The target is a DUF6876 family protein from Bacteroidota.

Target sequence: METTLSPQEIRENLAQFHGTENFYKHPLCNVIWTDGAQYVIDSCNAHWLVSDVSIQCDALKDKSEFIKVQLSCENEKGTLEYTNGNGKLLHVHEYRYTDFPLDVIAFYYTNGTLLLPSEY

Starting nanobody, numbered sequentially rather than by antibody convention: QVQLVESGGGLVQPGGSLRLSCAASGSISDLFLVGWYRQAPGEQRESVASMLYYGLTNYADSVKGRFTISRDNAKNTVALQMNSLKPEDTAVYYCHAYRSYSRSSAIYWGQGTQVTVSS

Backbone model:
């Protein structure tokens, strides 16, 4: 596996994404994502996460122009929280099991684009 | 594996109504998203309506107020009620579904049903 980096190394690399050269399109909804989000897919084997988040944010786009998404993982379980820019909870999705390697990660969604906070 | 089969298409006059149905070969209650796409000749497929597993719906601007997506988990069917039909709604309509687990995902498509709106 090319993604044998420790969680700490992955977090350090995530902080280096300040913009994007490429956009990647979801097959079922009008959402694109950045090189930073693609790095999460590749380093964490997490296409499922970025795909689920894209679908959910697209469904929430009429409730908020900006959405913060945070996955928190503990005891091999995950909680995915969607909030607006003022911290109001829009939706929560629970994963009964996940092997996601980080204990926390966040995305922003705005104007049809899913990106890392460092790219905002 | 989920197989999806559409029905209910046909020829209808402008202003008329049709109800499309999509039968699934398995339970739809655990599908993350179900929905309808359409494709007119020479165009790309476009999303028409979708519904998330907890009931939140989304519609294309061109169909809001005229189309309604619904599902019946007991019958494993998804429906699209189409009212006030216009010639611009002429297309092949496809049922689709998305299944997600925390390790994988899958997309399923039906074969399509033709809707023609003409005088």
């Amino acid at each position: 596996m090319e993604t044998t980096l420790s969680p700490q190394e992955i977090r350090e690399n995530l902080a280096q994404f300040h913009g994007t050269e490429n956009f990647y399109k979801h097959p079922l909804c009008n959402v694109i994502w950045t090189d930073g989000a693609q790095y999460v897919i590749d380093s964490c084997n997490a296409h499922w996460l970025v795909s689920d988040v894209s679908i959910q944010c697209d469904a929430l786009k009429d409730k908020s122009e900006f959405i913060k998404v945070q996955l928190s993982c503990e005891n091999e379980k995950g909680t995915l929280e969607y909030t607006n820019g003022n911290g109001k909870l829009l939706h929560v999705h629970e994963y009964r099991y996940t092997d996601f390697p980080l204990d926390v990660i966040a995305f922003y969604y705005t104007n049809g684009t899913l990106l890392l906070p460092s790219e905002y | 594996q989920v197989q999806l089969v559409e029905s209910g298409g046909g020829l209808v006059q402008p202003g008329g109504s049709l109800r499309l149905s999509c039968a699934a070969s398995g339970s739809i209650s655990d599908l993350f998203l179900v929905g309808w796409y359409r494709q007119a000749p020479g165009e790309q497929r476009e999303s028409v309506a979708s519904m998330l597993y907890y009931g939140l719906t989304n519609y294309a601007d061109s169909v809001k107020g005229r189309f309604t997506i619904s599902r019946d988990n007991a019958k494993n069917t998804v429906a699209l009620q189409m009212n006030s039909l216009k010639p611009e709604d002429t297309a092949v309509y496809y049922c689709h579904a998305y299944r997600s687990y925390s390790r994988s995902s899958a997309i399923y498509w039906g074969q399509g049903t033709q809707v023609t709106v003409s005088s």

Every structure and binding outcome here is computed, not measured.

What happens when the binder's phenylalanine 32 goes to isoleucine, leucine 33 to valine and tyrosine 101 to phenylalanine?

Prediction: The design ranks far worse, with no reliable placement. In CDR1, Phe32 lies against target Asp52, Ile55 and His93, and Leu33 against Ile55, while Tyr101 only grazes target Trp48. Smaller side chains may leave the Ile55 patch poorly covered.

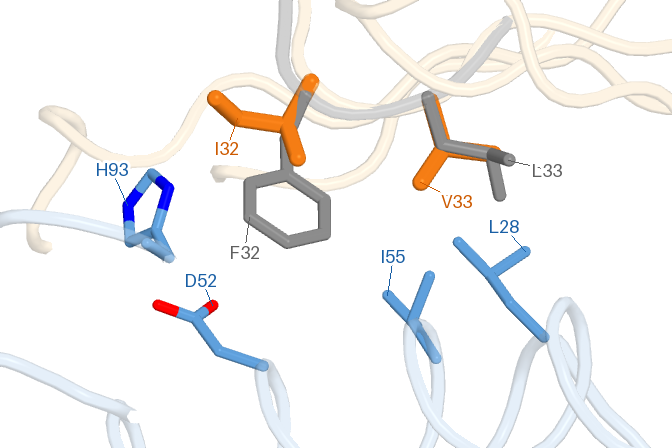
Phenylalanine 32 to isoleucine and leucine 33 to valine, overlaid on the parent pose near target Ile55 and His93 (old side chains gray, new orange, target blue). The close-ups each come from a single predicted structure, whose polar contacts are dashed; only those that persist from model to model count as bonds in the text.

How does the binder fare with phenylalanine 32 to tyrosine, leucine 56 to proline and isoleucine 107 to phenylalanine?

Prediction: Its rank is essentially unchanged. Tyr32 keeps the ring's contacts and hydrogen-bonds to the target's Asp52 backbone. Phe107 adds target His47 to its Pro27 and Leu28 contacts, but Pro56 loses target Ala59. Gains and losses may cancel, and the parent sequence stays.

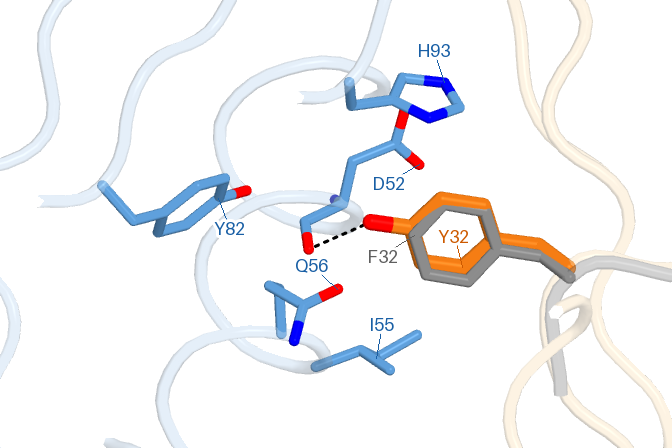
Phenylalanine 32 to tyrosine, beside target Asp52, Ile55 and His93.

What about leucine 52 to histidine, tyrosine 98 to methionine and arginine 103 to isoleucine?

Prediction: The modelled interaction gets much weaker, and the pose is uncertain. Tyr98 in CDR3 rests on target Leu28 and Ile55 and hydrogen-bonds to Ser51 and Asp52, a dual role methionine cannot reproduce. Leu52's contact with target Ala59 and Arg103's with target Tyr97 are also at stake.

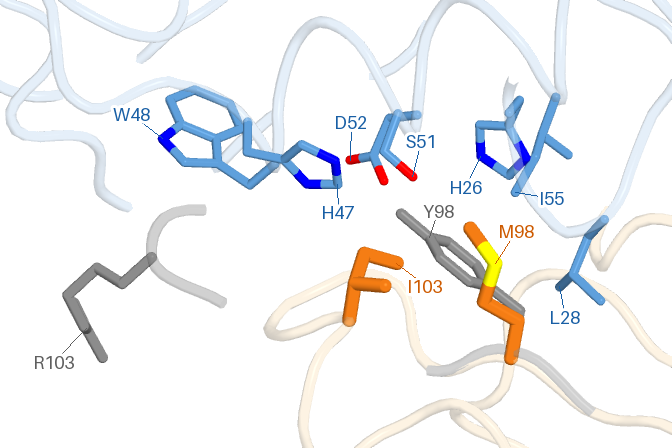
Tyrosine 98 to methionine and arginine 103 to isoleucine, overlaid on the parent pose near target Leu28, Ser51 and Asp52.

What follows from tyrosine 53 to valine with tyrosine 101 to methionine?

Prediction: The variant is far inferior by the score. Tyr53 in CDR2 hydrogen-bonds to target His91 and His93, whereas valine makes no lasting contact, and neighbouring Tyr54 loses its bond to target Gln56. Met101 grazes target Trp48 as tyrosine does, so position 53 is the likelier cause.

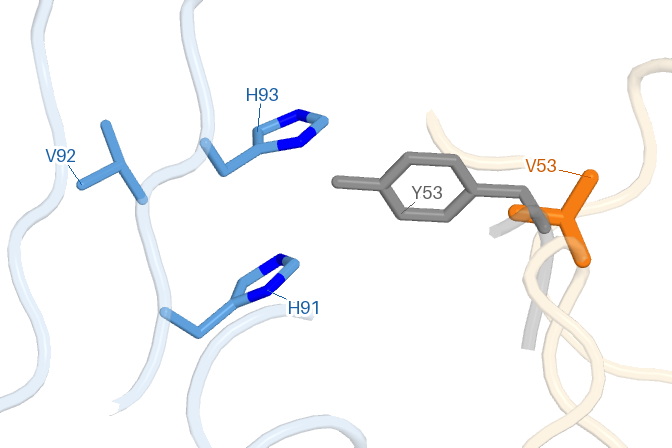
Tyrosine 53 to valine, with target His91, Val92 and His93.

Suppose tyrosine 98 goes to isoleucine, serine 100 to arginine and serine 104 to glycine?

Prediction: Predicted affinity decreases sharply, leaving no dependable pose. Tyr98 and Ser100 both offer hydroxyls to target Asp52. Isoleucine has none, and arginine, despite its complementary charge, may be too long. Ser104 has little contact to lose.

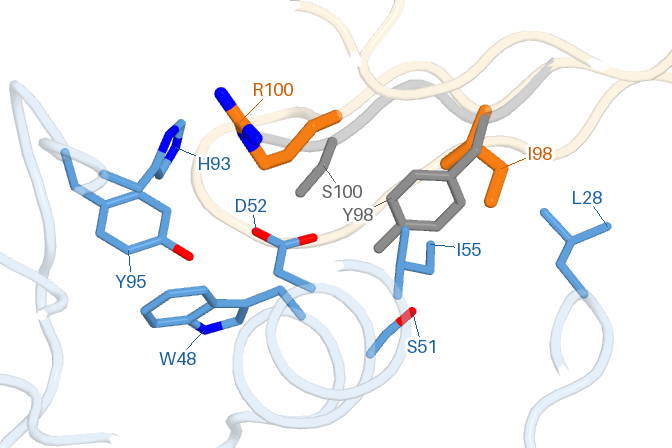
Tyrosine 98 to isoleucine and serine 100 to arginine, overlaid on the parent pose around target Asp52.

What comes of leucine 33 to methionine, leucine 52 to isoleucine and asparagine 58 to arginine?

Prediction: This step ranks much worse and cannot be placed with confidence. The leucines touch target Ile55 and Ala59 respectively, and Asn58 skims target Asp58, Ala59 and Lys61. Altered branching at 52 or a long cation near Lys61 might fit badly, but neither is tested alone.

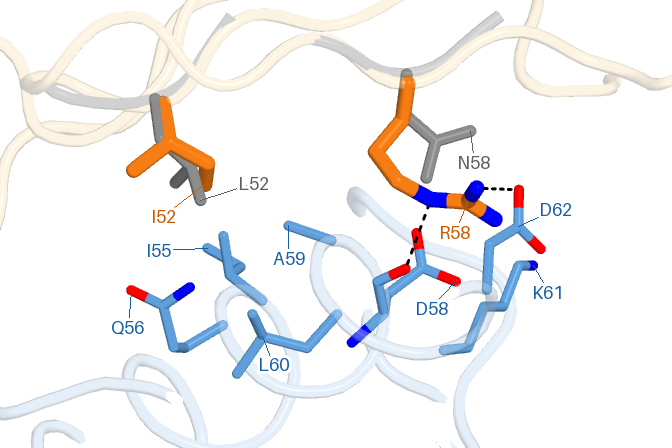
Asparagine 58 to arginine and leucine 52 to isoleucine, near target Asp58, Ala59 and Lys61.

And tyrosine 53 to phenylalanine, tyrosine 54 to threonine and histidine 96 to aspartate?

Prediction: Binding is predicted to be far weaker, with no settled pose. Phenylalanine lacks Tyr53's hydroxyl for the target histidines. Threonine is probably too short to replace Tyr54 against target Gln56 and His91, and aspartate puts a charge near the target's nonpolar Leu28.

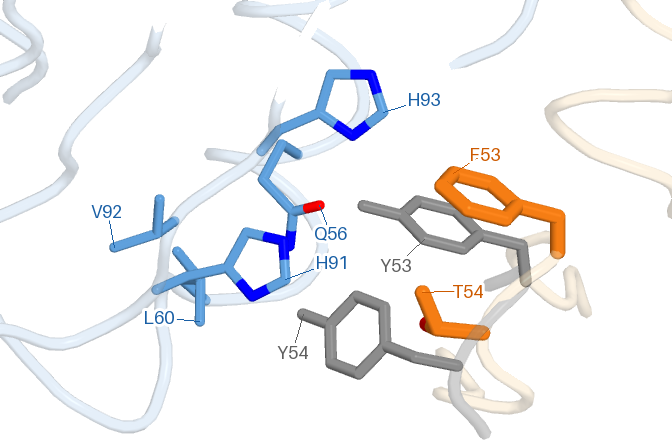
Tyrosine 53 to phenylalanine and tyrosine 54 to threonine, beside target Gln56, His91 and His93.

What do phenylalanine 32 to lysine, serine 102 to valine and isoleucine 107 to leucine do?

Prediction: The design ranks far worse and docks differently. Lys32 leaves the Ile55 patch for a salt bridge with target Glu21, and Leu107 moves to target Leu5. Val102 retains none of serine's contacts with target Trp48, Tyr95, Tyr97 and Thr98. The new contacts apparently make a poor substitute.

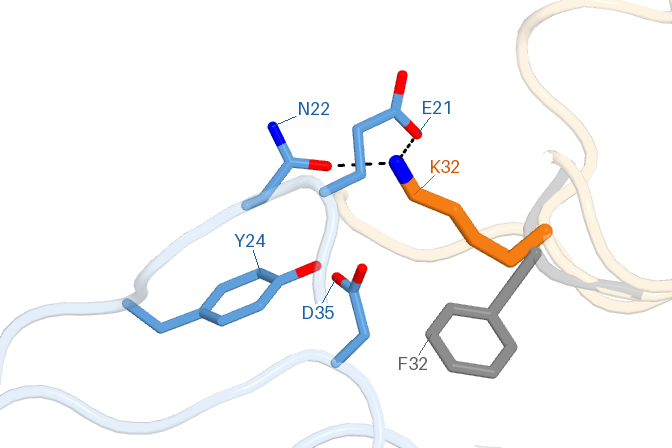
Phenylalanine 32 to lysine near target Glu21 and Asn22, with the parent overlaid on the variant's pose.

How about phenylalanine 32 to glycine, tyrosine 53 to tryptophan and serine 102 to phenylalanine?

Prediction: The modelled interaction weakens greatly, and no convincing complex forms. Glycine removes the ring covering target Ile55, tryptophan changes the group facing target His91 and His93, and Phe102 may crowd the spot where the binder's backbone bonds to target Trp48.

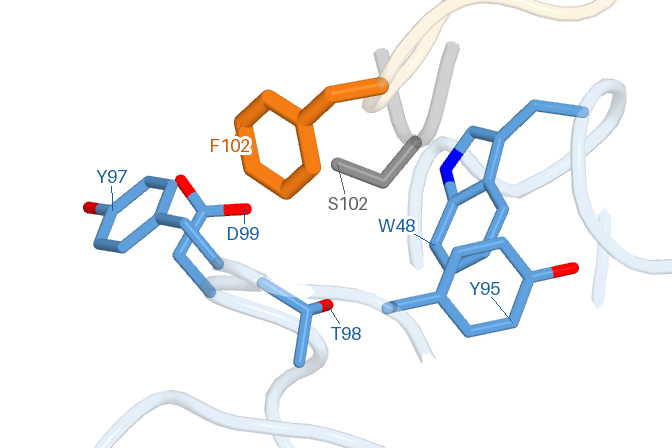
Serine 102 to phenylalanine, among target Trp48, Tyr95 and Thr98.

What is the effect of tyrosine 53 to phenylalanine, leucine 56 to asparagine and serine 102 to isoleucine?

Prediction: Modelled affinity decreases steeply, and placement is unreliable. The hydroxyl facing the target histidines disappears, a polar amide replaces the leucine on target Ala59, and position 102 grows bulkier. Any of these could contribute.

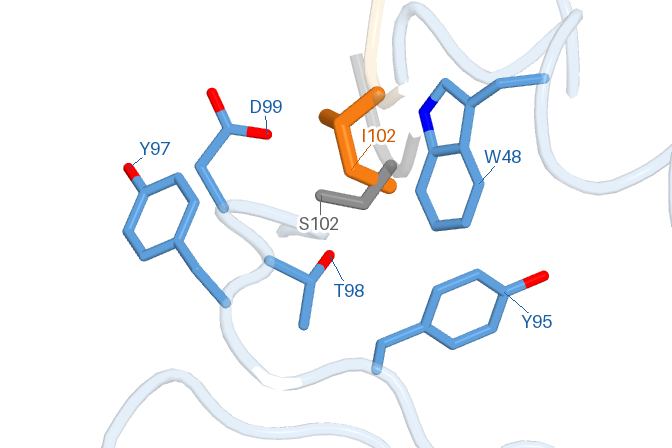
Serine 102 to isoleucine, near target Trp48, Tyr95 and Tyr97.

What results from phenylalanine 32 to tyrosine with serine 105 to aspartate?

Prediction: The design ranks better and becomes the parent sequence. Ser105 in CDR3 hardly reaches target His47, but Asp105 hydrogen-bonds to it and lies against both it and Trp48. A carboxylate is a natural partner for histidine. Tyr32 gains the bond to the target's Asp52 backbone but loses His93. Since Tyr32 also appears in the neutral step, aspartate is the likelier contributor.

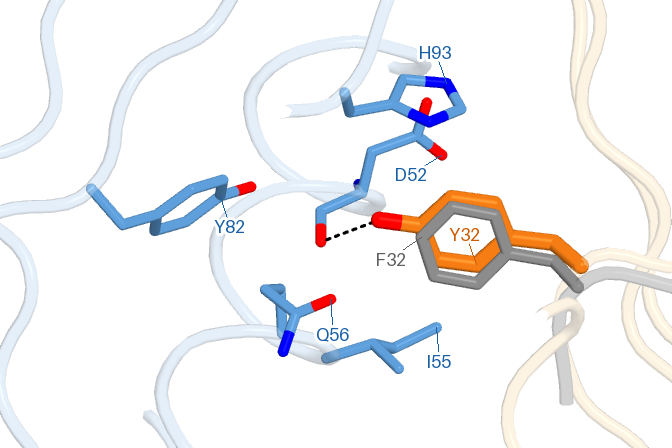
Phenylalanine 32 to tyrosine, with target Asp52, Ile55 and Gln56.

From this parent, what about tyrosine 32 to isoleucine, tyrosine 98 to isoleucine and arginine 103 to tyrosine?

Prediction: The variant is much inferior by the score and has no trustworthy pose. Both replaced tyrosines cover target Ile55 and hydrogen-bond to Asp52, and isoleucine offers neither ring nor hydroxyl. Tyr103 cannot keep the salt bridge arginine makes here with target Asp99.

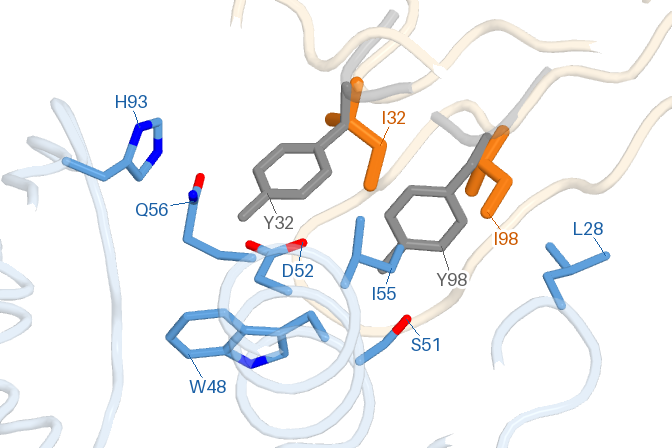
Tyrosines 98 and 32 to isoleucine, around target Asp52 and Ile55.

What if tyrosine 32 goes to phenylalanine, leucine 56 to isoleucine and asparagine 58 to isoleucine?

Prediction: The design ranks far worse, its position unresolved. Phe32 gives up the bond to the target's Asp52 backbone, though the starting design docks without it. Residues 56 and 58 both touch target Ala59. The contacts do not explain so large a drop.

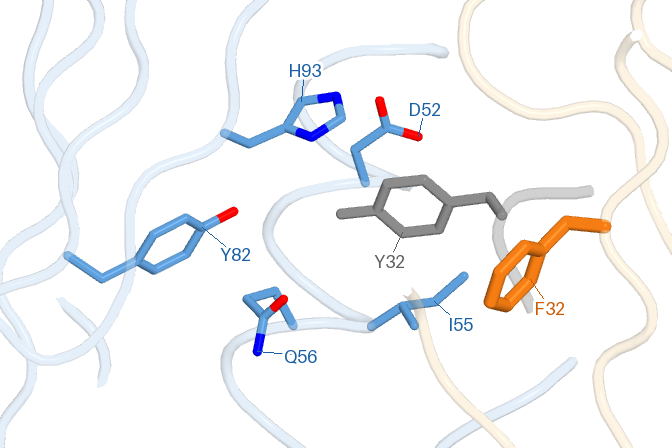
Tyrosine 32 to phenylalanine, overlaid on the parent pose near target Asp52 and Ile55.

How do tyrosine 32 to aspartate, leucine 56 to methionine and serine 102 to asparagine play out?

Prediction: The nanobody is expected to bind much more weakly, without a clear pose. Aspartate replaces a ring with a negative charge beside target Asp52, inviting repulsion. Met56 alters the contact with target Ala59, and Asn102 may be too large beside target Trp48.

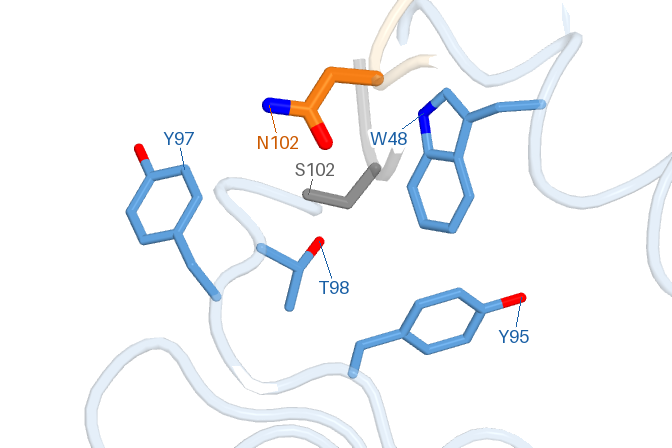
Serine 102 to asparagine, overlaid on the parent pose near target Trp48 and Tyr95.

What happens with tyrosine 32 to phenylalanine, serine 102 to glycine and aspartate 105 to glutamate?

Prediction: The modelled interaction gets stronger, and all three swaps are carried forward. Phe32 regains target His93, and Tyr98 takes over the bond to the target's Asp52 backbone. Glu105 preserves the contacts with target His47 and Trp48. Gly102 trades serine's contacts for a backbone hydrogen bond to target Thr98. Every larger residue tried at 102 belongs to a losing variant, suggesting that space is tight, though glycine's effect is not isolated.

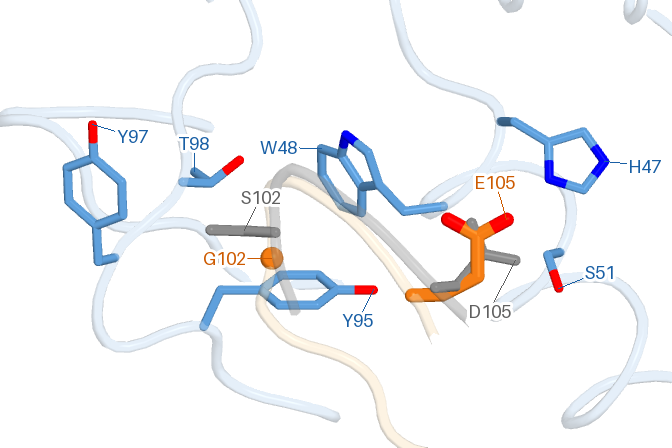
Serine 102 to glycine and aspartate 105 to glutamate, with target His47, Trp48 and Thr98.

What about leucine 33 to histidine, leucine 52 to isoleucine and glutamate 105 to tryptophan?

Prediction: Computed affinity decreases greatly, and the pose is in doubt. Tryptophan removes the carboxylate that bonds to target His47, and histidine brings polarity against target Ile55. Ile52, replacing a leucine on target Ala59, again accompanies a loss.

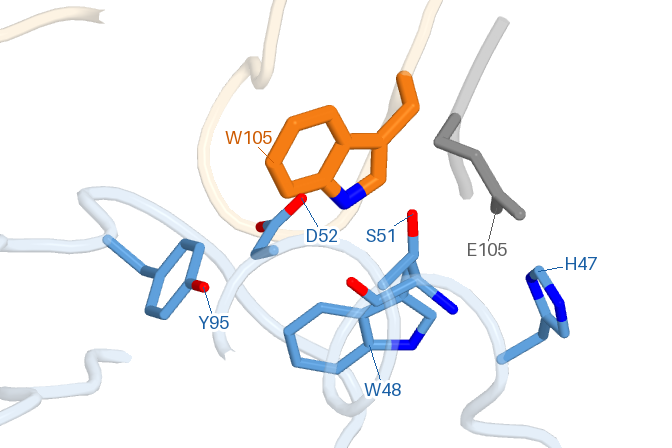
Glutamate 105 to tryptophan, overlaid on the parent pose near target His47 and Trp48.

What follows from leucine 33 to methionine, asparagine 58 to isoleucine and glutamate 105 to aspartate?

Prediction: This design is superior by the score, and the swaps are kept. Flexible Met33 reaches target Leu28 as well as Ile55. Ile58 exchanges a hydrogen bond to target Asp58 for nonpolar contact with Ala59, which the binder's Leu52 and Leu56 leave, Leu52 shifting to target Ile55. Asp105 still holds target His47. Better nonpolar packing may explain the gain, but Met33 and Ile58 each appear in an earlier losing step, so context matters.

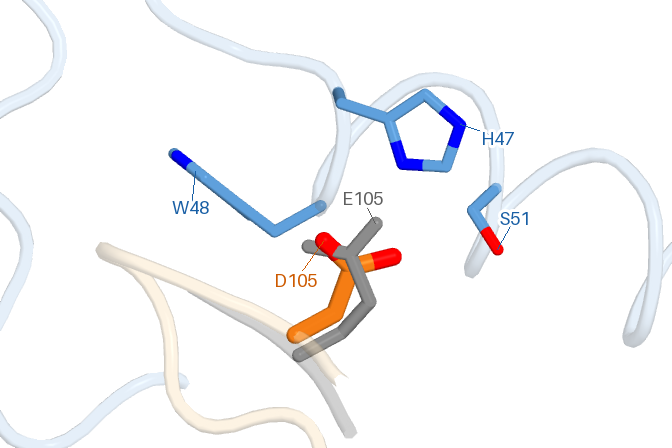
Glutamate 105 to aspartate, beside target His47, Trp48 and Ser51.

That design is the best overall, ranking far better than the start with a confidently modelled interface. Its net changes are Met33, Ile58, Gly102 and Asp105.

Final sequence: QVQLVESGGGLVQPGGSLRLSCAASGSISDLFMVGWYRQAPGEQRESVASMLYYGLTIYADSVKGRFTISRDNAKNTVALQMNSLKPEDTAVYYCHAYRSYGRSDAIYWGQGTQVTVSS

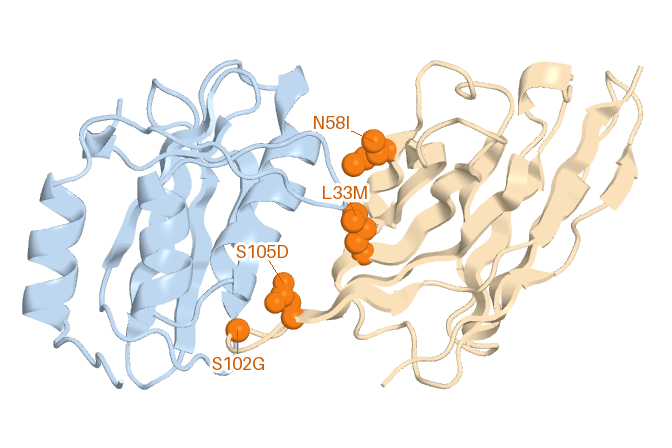
The final complex, with target pale blue, binder pale orange and side chains that differ from the start as orange spheres.

The predictions favor nonpolar cover for the target's Leu28 and Ile55, supplied by an aromatic ring at binder position 32, methionine or leucine at 33, and Tyr98, with Tyr37, Ile107 and Trp109 also on Leu28. Around this core they favor hydrogen-bonding side chains: Tyr98 and Ser100 for target Asp52, Tyr53 for target His91 and His93, Tyr54 for target Gln56, and an acid at 105 for target His47. Position 102 does best as glycine or serine, and isoleucine at 58 can cover target Ala59. They disfavor small or charged residues at 32, bulk at 102, and replacing Leu52, Tyr53 or Tyr98, although these lessons all come from swaps made in combination.